Point mutations in a nanobody modelled against a YCII-related protein from Bacillus cytotoxicus

The starting design is a 115-residue nanobody (VHH) that sits against a largely helical surface of its target, a YCII-related protein from Bacillus cytotoxicus. All structures and effects on binding described here are computed rather than measured. Residues are numbered sequentially along each chain, without an antibody numbering scheme.

Target sequence: MFIVLLKYVKPLNVVENFLQEHVDFLDKHYKRNSFIFSGRRDPRIGGVILVNSDDEVAVQEILMEDPFYNLHLLNMPTSFHHLLTVKRVY

Starting design: QVQLVESGGGLVQAGGSLRLSCAASGFTSTPGVMYWYRQAPGKEREWVAAISKYRGYTEYADSVKGRFTISRDNAKNTVYLQMNSLKPEDTAVYYCYVPDDSRYWGQGTQVTVSA

Folding the sequences together gives this model.
């Protein structure tokens, strides 16, 4: 699994103009079980997404659908953090 | 089947105007953010303008701000680019772009601005 840290590089008012389309993007990937959770950072410098994938290239392809990526509102490269695969515990 | 079809390109003298259109079809719902990109010969494709679905908020690349206007008609699933005060450096193939289930690109329309 990956933790994706999003960091804004444009003013919040620009980010907010496209927020609903960003939420639509999140909802699509929730329905596909690709996103586990997401949230706004505090202070509001960006967001976080927990992605249910072990394939960094697949994660990058998903993130390219985000309006925030396509509008160049995010710091690039986006930070990816590997999580250990959770094994079943007896 | 999703299709994006650009039109309205052509040859124009510097200082002139063109209006580009991009008709989107085959989407199951109104497309989200719609974009214009351009690619000049020997250069990478660059973002030009974007327009939001819900309130029609617009953003522009600095190089076109004040000269280009993006608009959309959600009932027709069509995005427009009004290009005024054209310069030779605006010469490029202009692409419509919609990121949805896949990253959909149009075929492009050639804009040539002569000195």
């Amino acid at each position: 699994m990956f933790i994706v840290l999003l960091k804004y590089v444009k003013p919040l008012n620009v980010v907010e103009n496209f927020l609903q389309e960003h939420v639509d993007f999140l909802d699509k990937h929730y329905k596909r079980n690709s996103f586990i959770f997401s949230g706004r950072r505090d202070p509001r410098i960006g967001g976080v997404i927990l992605v249910n994938s072990d394939d960094e290239v697949a994660v990058q392809e998903i993130l390219m659908e985000d309006p925030f990526y396509n509008l160049h509102l995010l710091n690039m490269p986006t930070s990816f953090h590997h999580l250990l695969t959770v094994k079943r515990v007896y | 089947q999703v299709q994006l079809v650009e039109s309205g390109g052509g040859l124009v003298q510097a200082g002139g105007s063109l209006r580009l259109s991009c008709a989107a079809s085959g989407f199951t719902s109104t497309p989200g953010v719609m974009y214009w990109y351009r690619q000049a010969p020997g250069k990478e494709r660059e973002w030009v303008a974007a327009i939001s679905k819900y309130r029609g908020y617009t953003e522009y690349a600095d190089s076109v701000k004040g000269r280009f206007t993006i608009s959309r008609d959600n009932a027709k699933n069509t995005v427009y680019l009004q290009m005024n005060s054209l310069k030779p450096e605006d010469t490029a193939v202009y692409y419509c772009y919609v990121p949805d289930d896949s990253r959909y690109w149009g075929q492009g329309t050639q804009v040539t601005v002569s000195a």

The binder's CDR2 lies along the target stretch from Val14 to Asp24, with Lys53 and Tyr54 making backbone hydrogen bonds to target Glu21. In CDR1, Val33 rests on target Phe18, Glu21 and Pro67, and Tyr35 on Asn70 and Leu71. Framework Trp47 touches target His72, while CDR3 reaches target Lys28, Arg32, Glu61, Met64 and Asn70. Each variant adds a mutation to the baseline, the best design up to that point, which is initially the starting design.

Under the p.Tyr57Leu variant, interaction with the target is predicted to be disfavoured, and the baseline is kept. Tyr57 in CDR2 lies against target Asn17. Leucine lacks both the ring and the hydroxyl, and may suit that polar neighbour poorly, but the variant has no reliable modelled pose from which to read contacts.

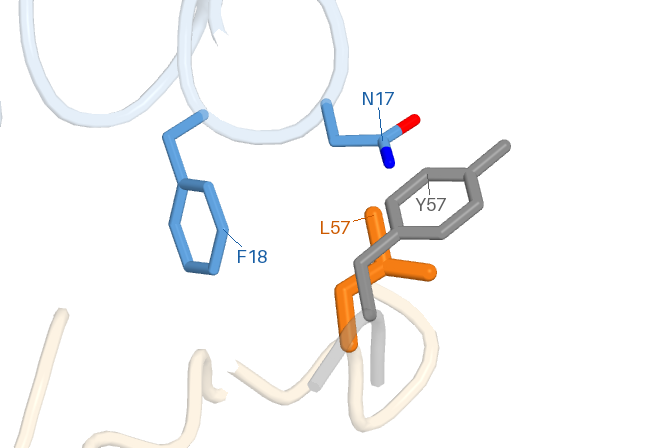
The p.Tyr57Leu site with target Asn17 and Phe18, showing the old side chain in gray, the new one in orange and target residues in blue. In every panel, a dashed line is a polar contact in that particular model; the text follows the consensus of the predictions, so the two can differ.

In terms of binding the target, p.Asp101Asn is expected to leave the binder on par with the baseline, and it is not adopted. The CDR3 aspartate forms a salt bridge with target Arg32, whereas asparagine hydrogen-bonds to both Lys28 and Arg32. A neutral polar group apparently can stand in for the charge.

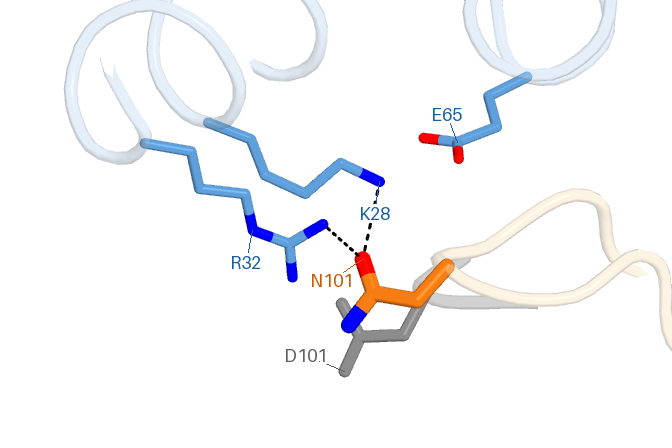
Close-up of p.Asp101Asn with target Lys28, Arg32 and Glu65.

Per the model, p.Tyr97Phe probably enhances recognition of the target, and this variant becomes the baseline. Removing the hydroxyl costs CDR3 a hydrogen bond to target Asn70, though the ring stays against that residue. Binder Pro99 now meets Asn70 too, Asp100 pairs with target Lys28, and Arg103 bonds to the backbone of target Met64 while giving up its salt bridge with Glu61. Binder Ala50 loses touch with target Leu71. The benefit may come from CDR3 settling differently.

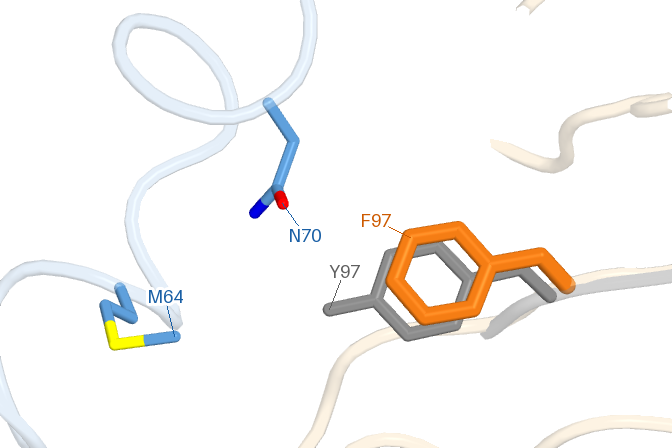
Close-up of p.Tyr97Phe with target Met64 and Asn70.

The p.Asp101Leu variant, set against the baseline, is a weaker predicted binder and is discarded. In this baseline Asp101 only skirts target Lys28, Arg32 and Glu65. Leucine lies against Arg32, and binder Arg103 loses a hydrogen bond to target Asn70. Unlike aspartate or asparagine, leucine offers these charged neighbours no polar partner, which may explain the decline.

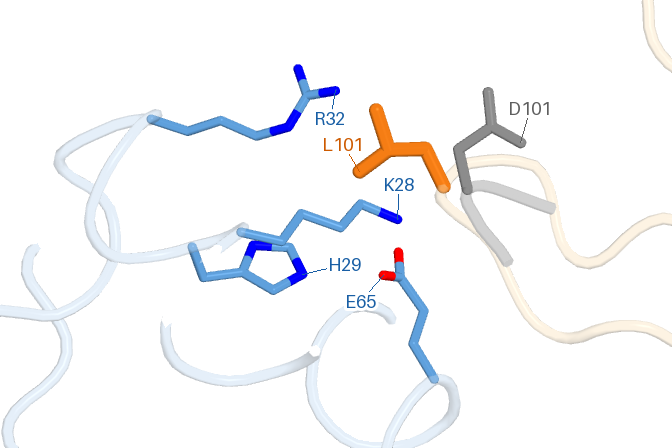
Close-up of p.Asp101Leu with target Lys28, His29, Arg32 and Glu65.

In silico, the affinity of the p.Ile51Tyr variant falls far below that of the baseline, which stands. Ile51 in CDR2 scarcely reaches target Phe18, and tyrosine finds no lasting contact. Binder Trp47 and Ala50 gain contact with target Leu71, and Ser52 bonds to target Glu21 as Lys53 stops packing there. These shifts hardly explain so large a loss, but position 51 usually faces into a nanobody's fold, where a bulky ring could distort the loop.

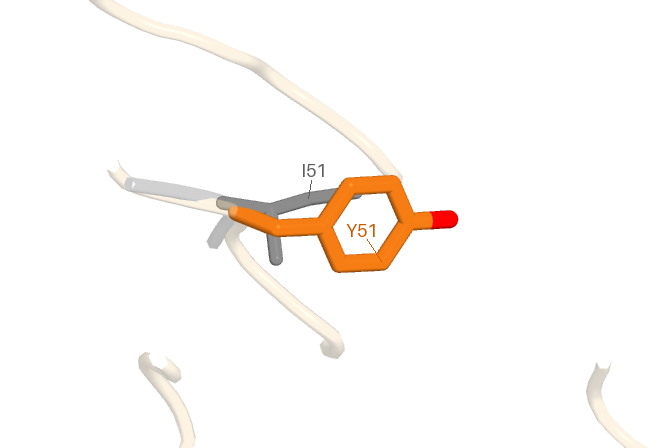
Close-up of p.Ile51Tyr, with no target residue near enough to be drawn.

Applied to the baseline, p.Tyr57Arg is predicted to be binding-neutral and is not retained. Arginine trades contact with target Asn17 for a salt bridge with Glu21. Binder Ser52 also shifts from target Phe18 to Glu21, while Lys53 loses its hold on Glu21. The new charge pair seems only to offset what it displaces.

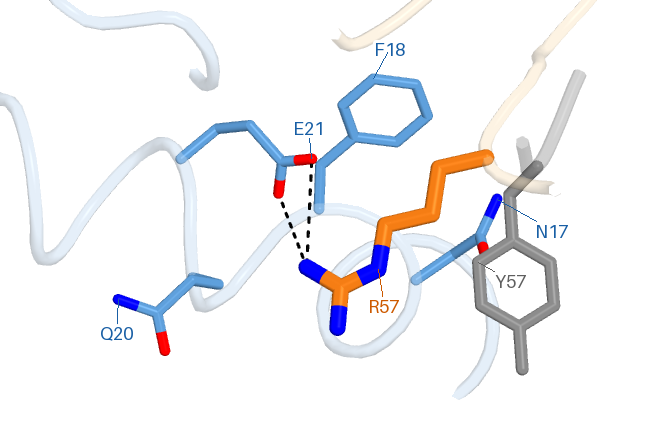
Close-up of p.Tyr57Arg with target Asn17, Phe18, Gln20 and Glu21.

With p.Lys53Phe, the modelled interaction is disfavoured, so lysine stays. The backbone hydrogen bond from this CDR2 position to target Glu21 survives, but the packing against Glu21 does not. A flexible, positive side chain plausibly suits the acidic surroundings of target Glu21 and Asp24 better than an aromatic ring.

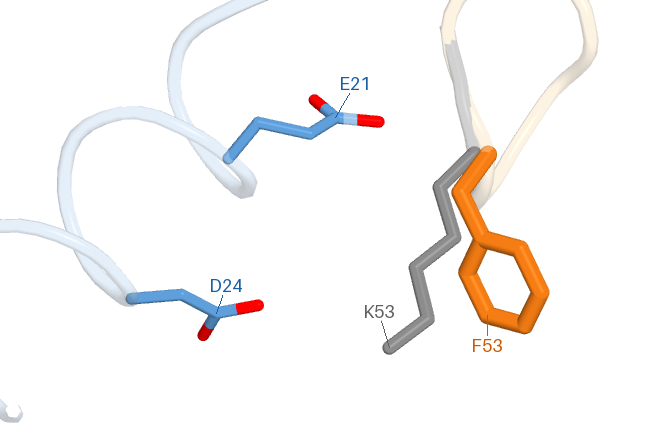
Close-up of p.Lys53Phe with target Glu21 and Asp24.

For target binding, p.Arg103Glu is expected to make the binder inferior to the baseline, and it is set aside. Arg103 in CDR3 lies along target Met64 and hydrogen-bonds to its backbone and to Asn70. Glutamate merely brushes Met64. It is shorter and its carboxylate cannot donate hydrogen bonds, which probably accounts for the loss.

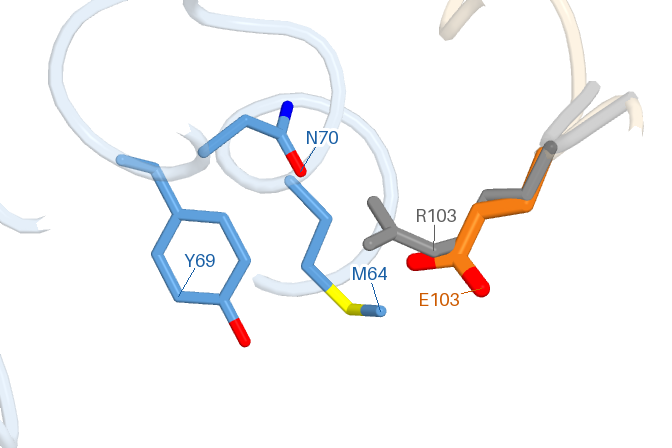
Close-up of p.Arg103Glu with target Met64, Tyr69 and Asn70.

According to the model, p.Glu59Phe probably leaves recognition of the target intact, and the baseline is unchanged. At this CDR2 position, both side chains rest on target Val14 and Phe18. Although a ring might seem the better match for these hydrophobic residues, it engages no additional partner.

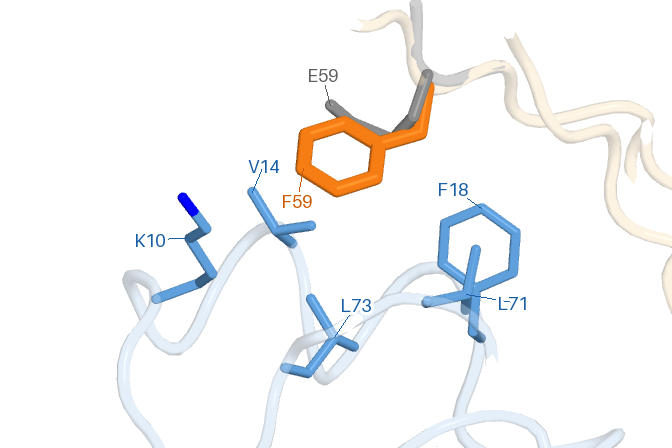
Close-up of p.Glu59Phe with target Lys10, Val14, Phe18, Leu71 and Leu73.

Set against the baseline, the p.Ser52Arg variant is a much weaker predicted binder and is dropped. Ser52 in CDR2 sits directly against target Phe18. The arginine variant cannot be placed on the target with confidence, so its contacts are unknown. A likely cause is that the site has too little room for a long side chain.

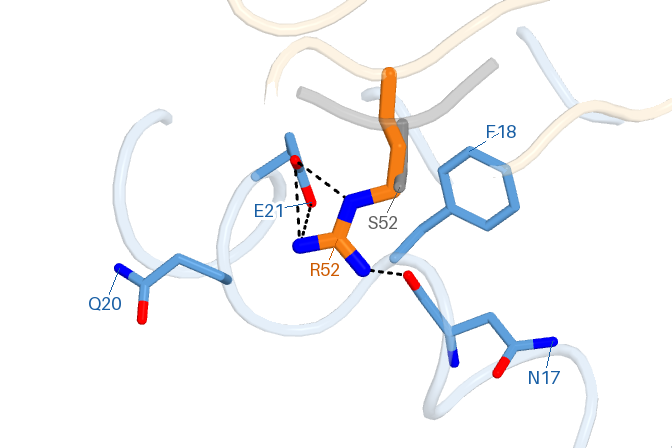
Close-up of p.Ser52Arg with target Asn17, Phe18, Gln20 and Glu21.

The computed affinity of the p.Asp100Glu variant improves over the baseline, and the mutation is carried forward alongside p.Tyr97Phe. Asp100 in CDR3 forms a salt bridge with target Lys28, whereas the longer glutamate keeps the charge but only grazes that lysine. The contacts do not explain the gain.

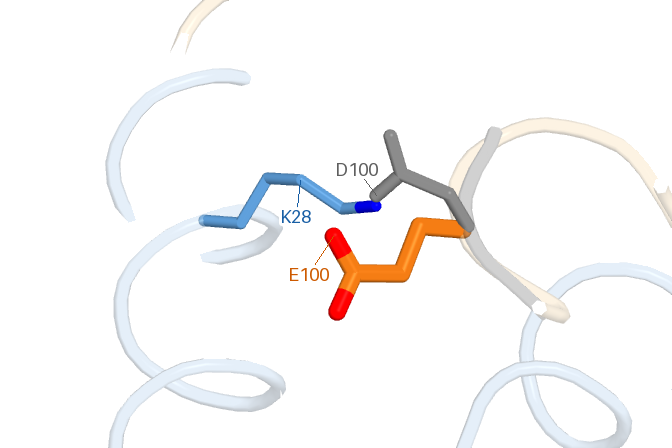
Close-up of p.Asp100Glu with target Lys28.

Introduced into this baseline, p.Tyr57Gly is predicted to disfavour binding and is not kept. Tyrosine's packing on target Asn17 gives way to marginal contact with Asn17 and Phe18. Binder Ser52 gains a hydrogen bond to target Glu21, but Lys53 loses its packing there and Tyr54 its backbone bond. Removing the side chain may loosen CDR2. Together with the leucine and arginine results, this suggests that position 57 prefers a side chain bearing a polar group.

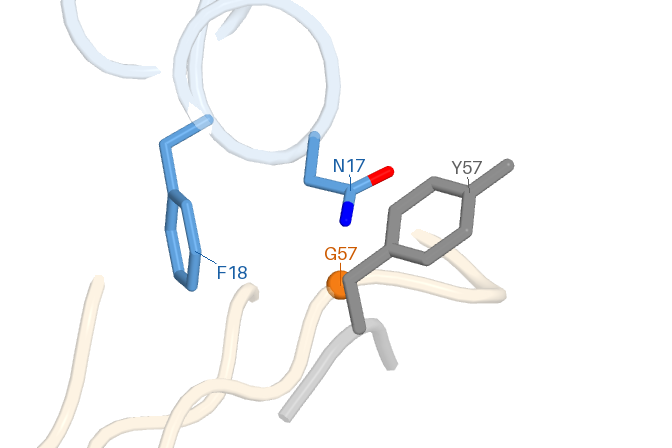
Close-up of p.Tyr57Gly with target Asn17 and Phe18.

Under the p.Tyr54Phe variant, the predicted interaction is essentially unaffected, and tyrosine is retained. The CDR2 ring still lies across target Gln20, Glu21 and Asp24, and the backbone bond to Glu21 persists. Only the hydrogen bond to Asp24 disappears, so the hydroxyl appears dispensable.

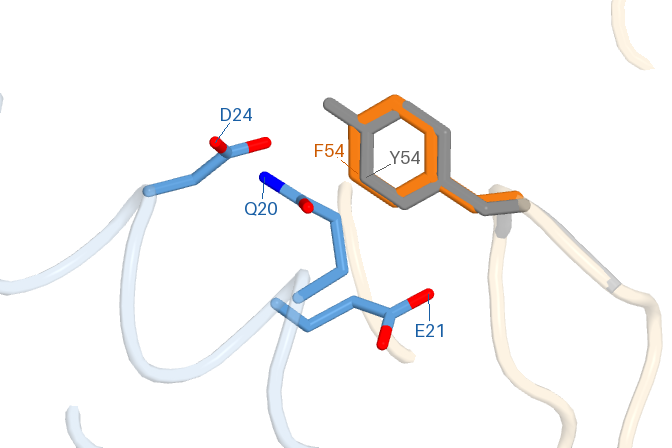
Close-up of p.Tyr54Phe with target Gln20, Glu21 and Asp24.

In terms of predicted binding, p.Pro99Lys makes the binder far inferior to the baseline, and it is rejected. Lysine touches target Asn70 just as the CDR3 proline does, but contacts change in the other loops. Binder Val33 leaves target Pro67, and at target Glu21, Lys53 loses its packing and Tyr54 its backbone bond, while Ser52 gains a hydrogen bond. Proline's rigidity may hold CDR3 in a shape that lets the whole binder seat well.

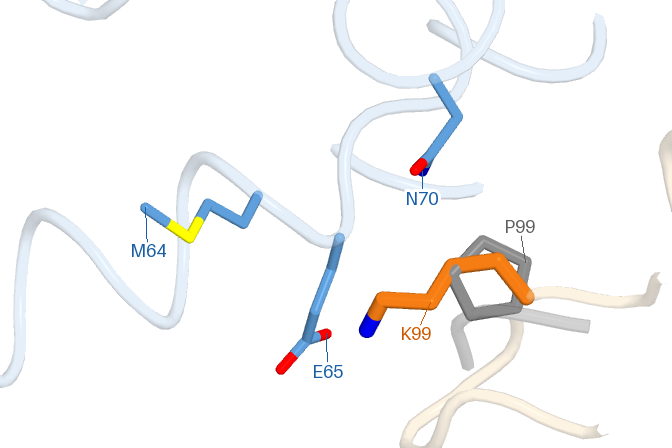
Close-up of p.Pro99Lys with target Met64, Glu65 and Asn70.

Per the model, p.Ser52Gly probably strengthens recognition of the target, and it joins p.Tyr97Phe and p.Asp100Glu in the baseline. Serine presses on target Phe18, while glycine is only in slight contact with Phe18 and Glu21. Binder Tyr57 now reaches Phe18, although Val33 loses that contact and Lys53 no longer packs on target Glu21. As with arginine, the result suggests a tight site, where less bulk lets a neighbouring ring approach the target.

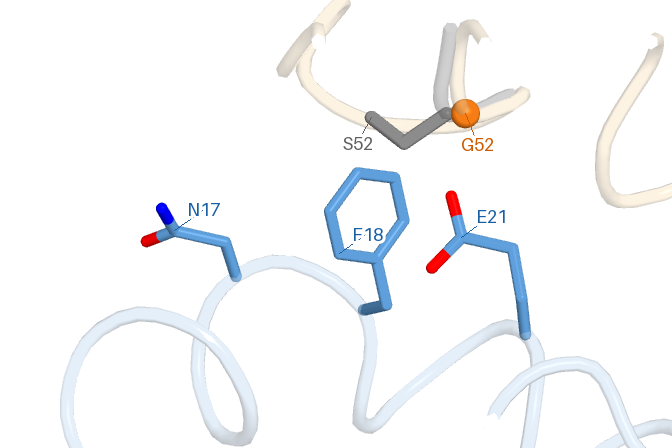
Close-up of p.Ser52Gly with target Asn17, Phe18 and Glu21.

The p.Glu100Gln variant, compared with the baseline, is expected to be a weaker binder, so glutamate remains. Glu100 lies at the margins of target Lys28 and Glu65, glutamine just reaches Lys28, and binder Val33 regains target Phe18. Since the two side chains are similar in size, the lost attraction to Lys28 is a plausible cause, although charge cannot explain why glutamate outperforms aspartate.

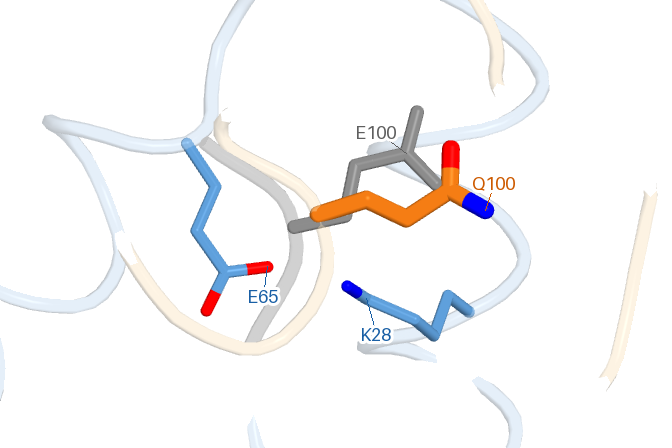
Close-up of p.Glu100Gln with target Lys28 and Glu65.

In silico, the affinity of the p.Phe97Met variant declines relative to the baseline, which is kept. Methionine packs on target Asn70, which Phe97 by now only brushes, and binder Trp47 gains contact with target His72. However, binder Asp101 loses a backbone hydrogen bond with target Glu65, and Arg103 its bond to the backbone of target Met64. The latter is also absent with tyrosine at 97, suggesting that phenylalanine helps by positioning the rest of CDR3.

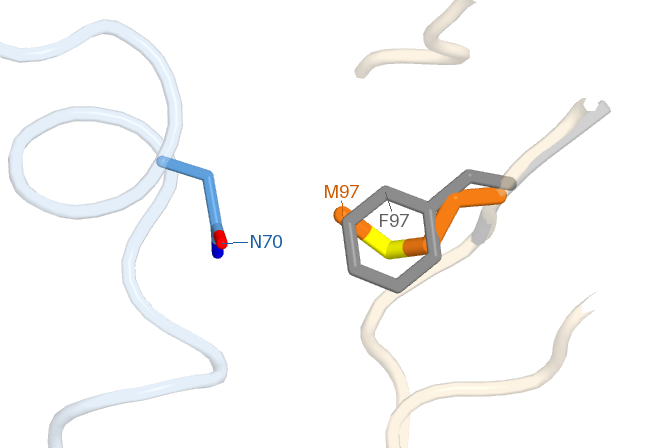
Close-up of p.Phe97Met with target Asn70.

Applied to the baseline, p.Tyr57Ser is binding-neutral in the model and is not adopted. Like tyrosine in this Gly52 background, serine contacts target Asn17 and Phe18, and it adds a hydrogen bond to the Asn17 backbone. Though tested on different baselines, the variants here fit a preference for polar groups over any particular size: arginine and serine match tyrosine, while leucine and glycine fall short.

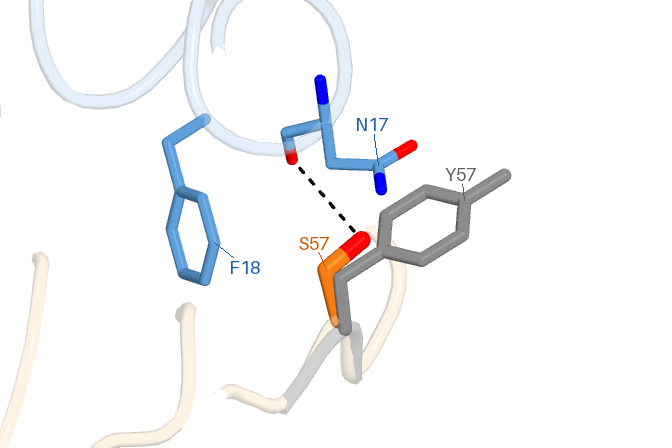
Close-up of p.Tyr57Ser with target Asn17 and Phe18.

The best design overall carries p.Ser52Gly, p.Tyr97Phe and p.Asp100Glu. It is predicted to bind far better than the starting design, and its interface is modelled with confidence.

Final design: QVQLVESGGGLVQAGGSLRLSCAASGFTSTPGVMYWYRQAPGKEREWVAAIGKYRGYTEYADSVKGRFTISRDNAKNTVYLQMNSLKPEDTAVYYCFVPEDSRYWGQGTQVTVSA

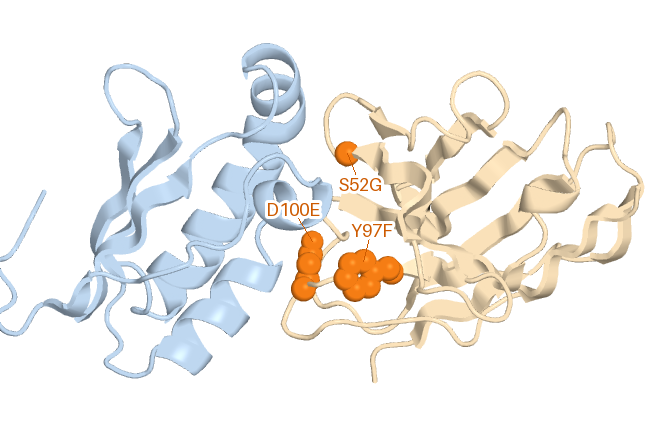
The whole final complex, with the target in pale blue, the binder in pale orange and the side chains that differ from the start as orange spheres.

Along the target stretch from Val14 to Asp24, the predictions favour a compact CDR2 whose backbone bonds to Glu21 through binder positions 53 and 54. They favour glycine at 52, lysine over phenylalanine at 53, and a side chain with a polar group at 57, beside target Asn17 and Phe18. Either tyrosine or phenylalanine serves at 54, and either glutamate or phenylalanine at 59. Binder Val33 and Tyr35 cover target Glu21, Pro67, Asn70 and Leu71, though neither is varied here.

In CDR3, the predictions favour phenylalanine at 97, proline at 99 against target Asn70, and glutamate at 100 near target Lys28. Position 101 suits a polar side chain: the final design's aspartate forms salt bridges with target Lys28 and Arg32, despite lying near the like charge of Glu65. Arginine at 103 supplies hydrogen bonds to target Asn70 and the Met64 backbone.

The largest predicted losses come from added bulk at binder positions 51 and 52 and from replacing Pro99 with lysine. The predictions also argue against leucine or glycine at 57, methionine at 97, glutamine at 100, leucine at 101 and charge reversal at 103. Each favoured mutation gives up a direct contact of its own, so the fit of the whole loop appears to matter more on this target than any added bond.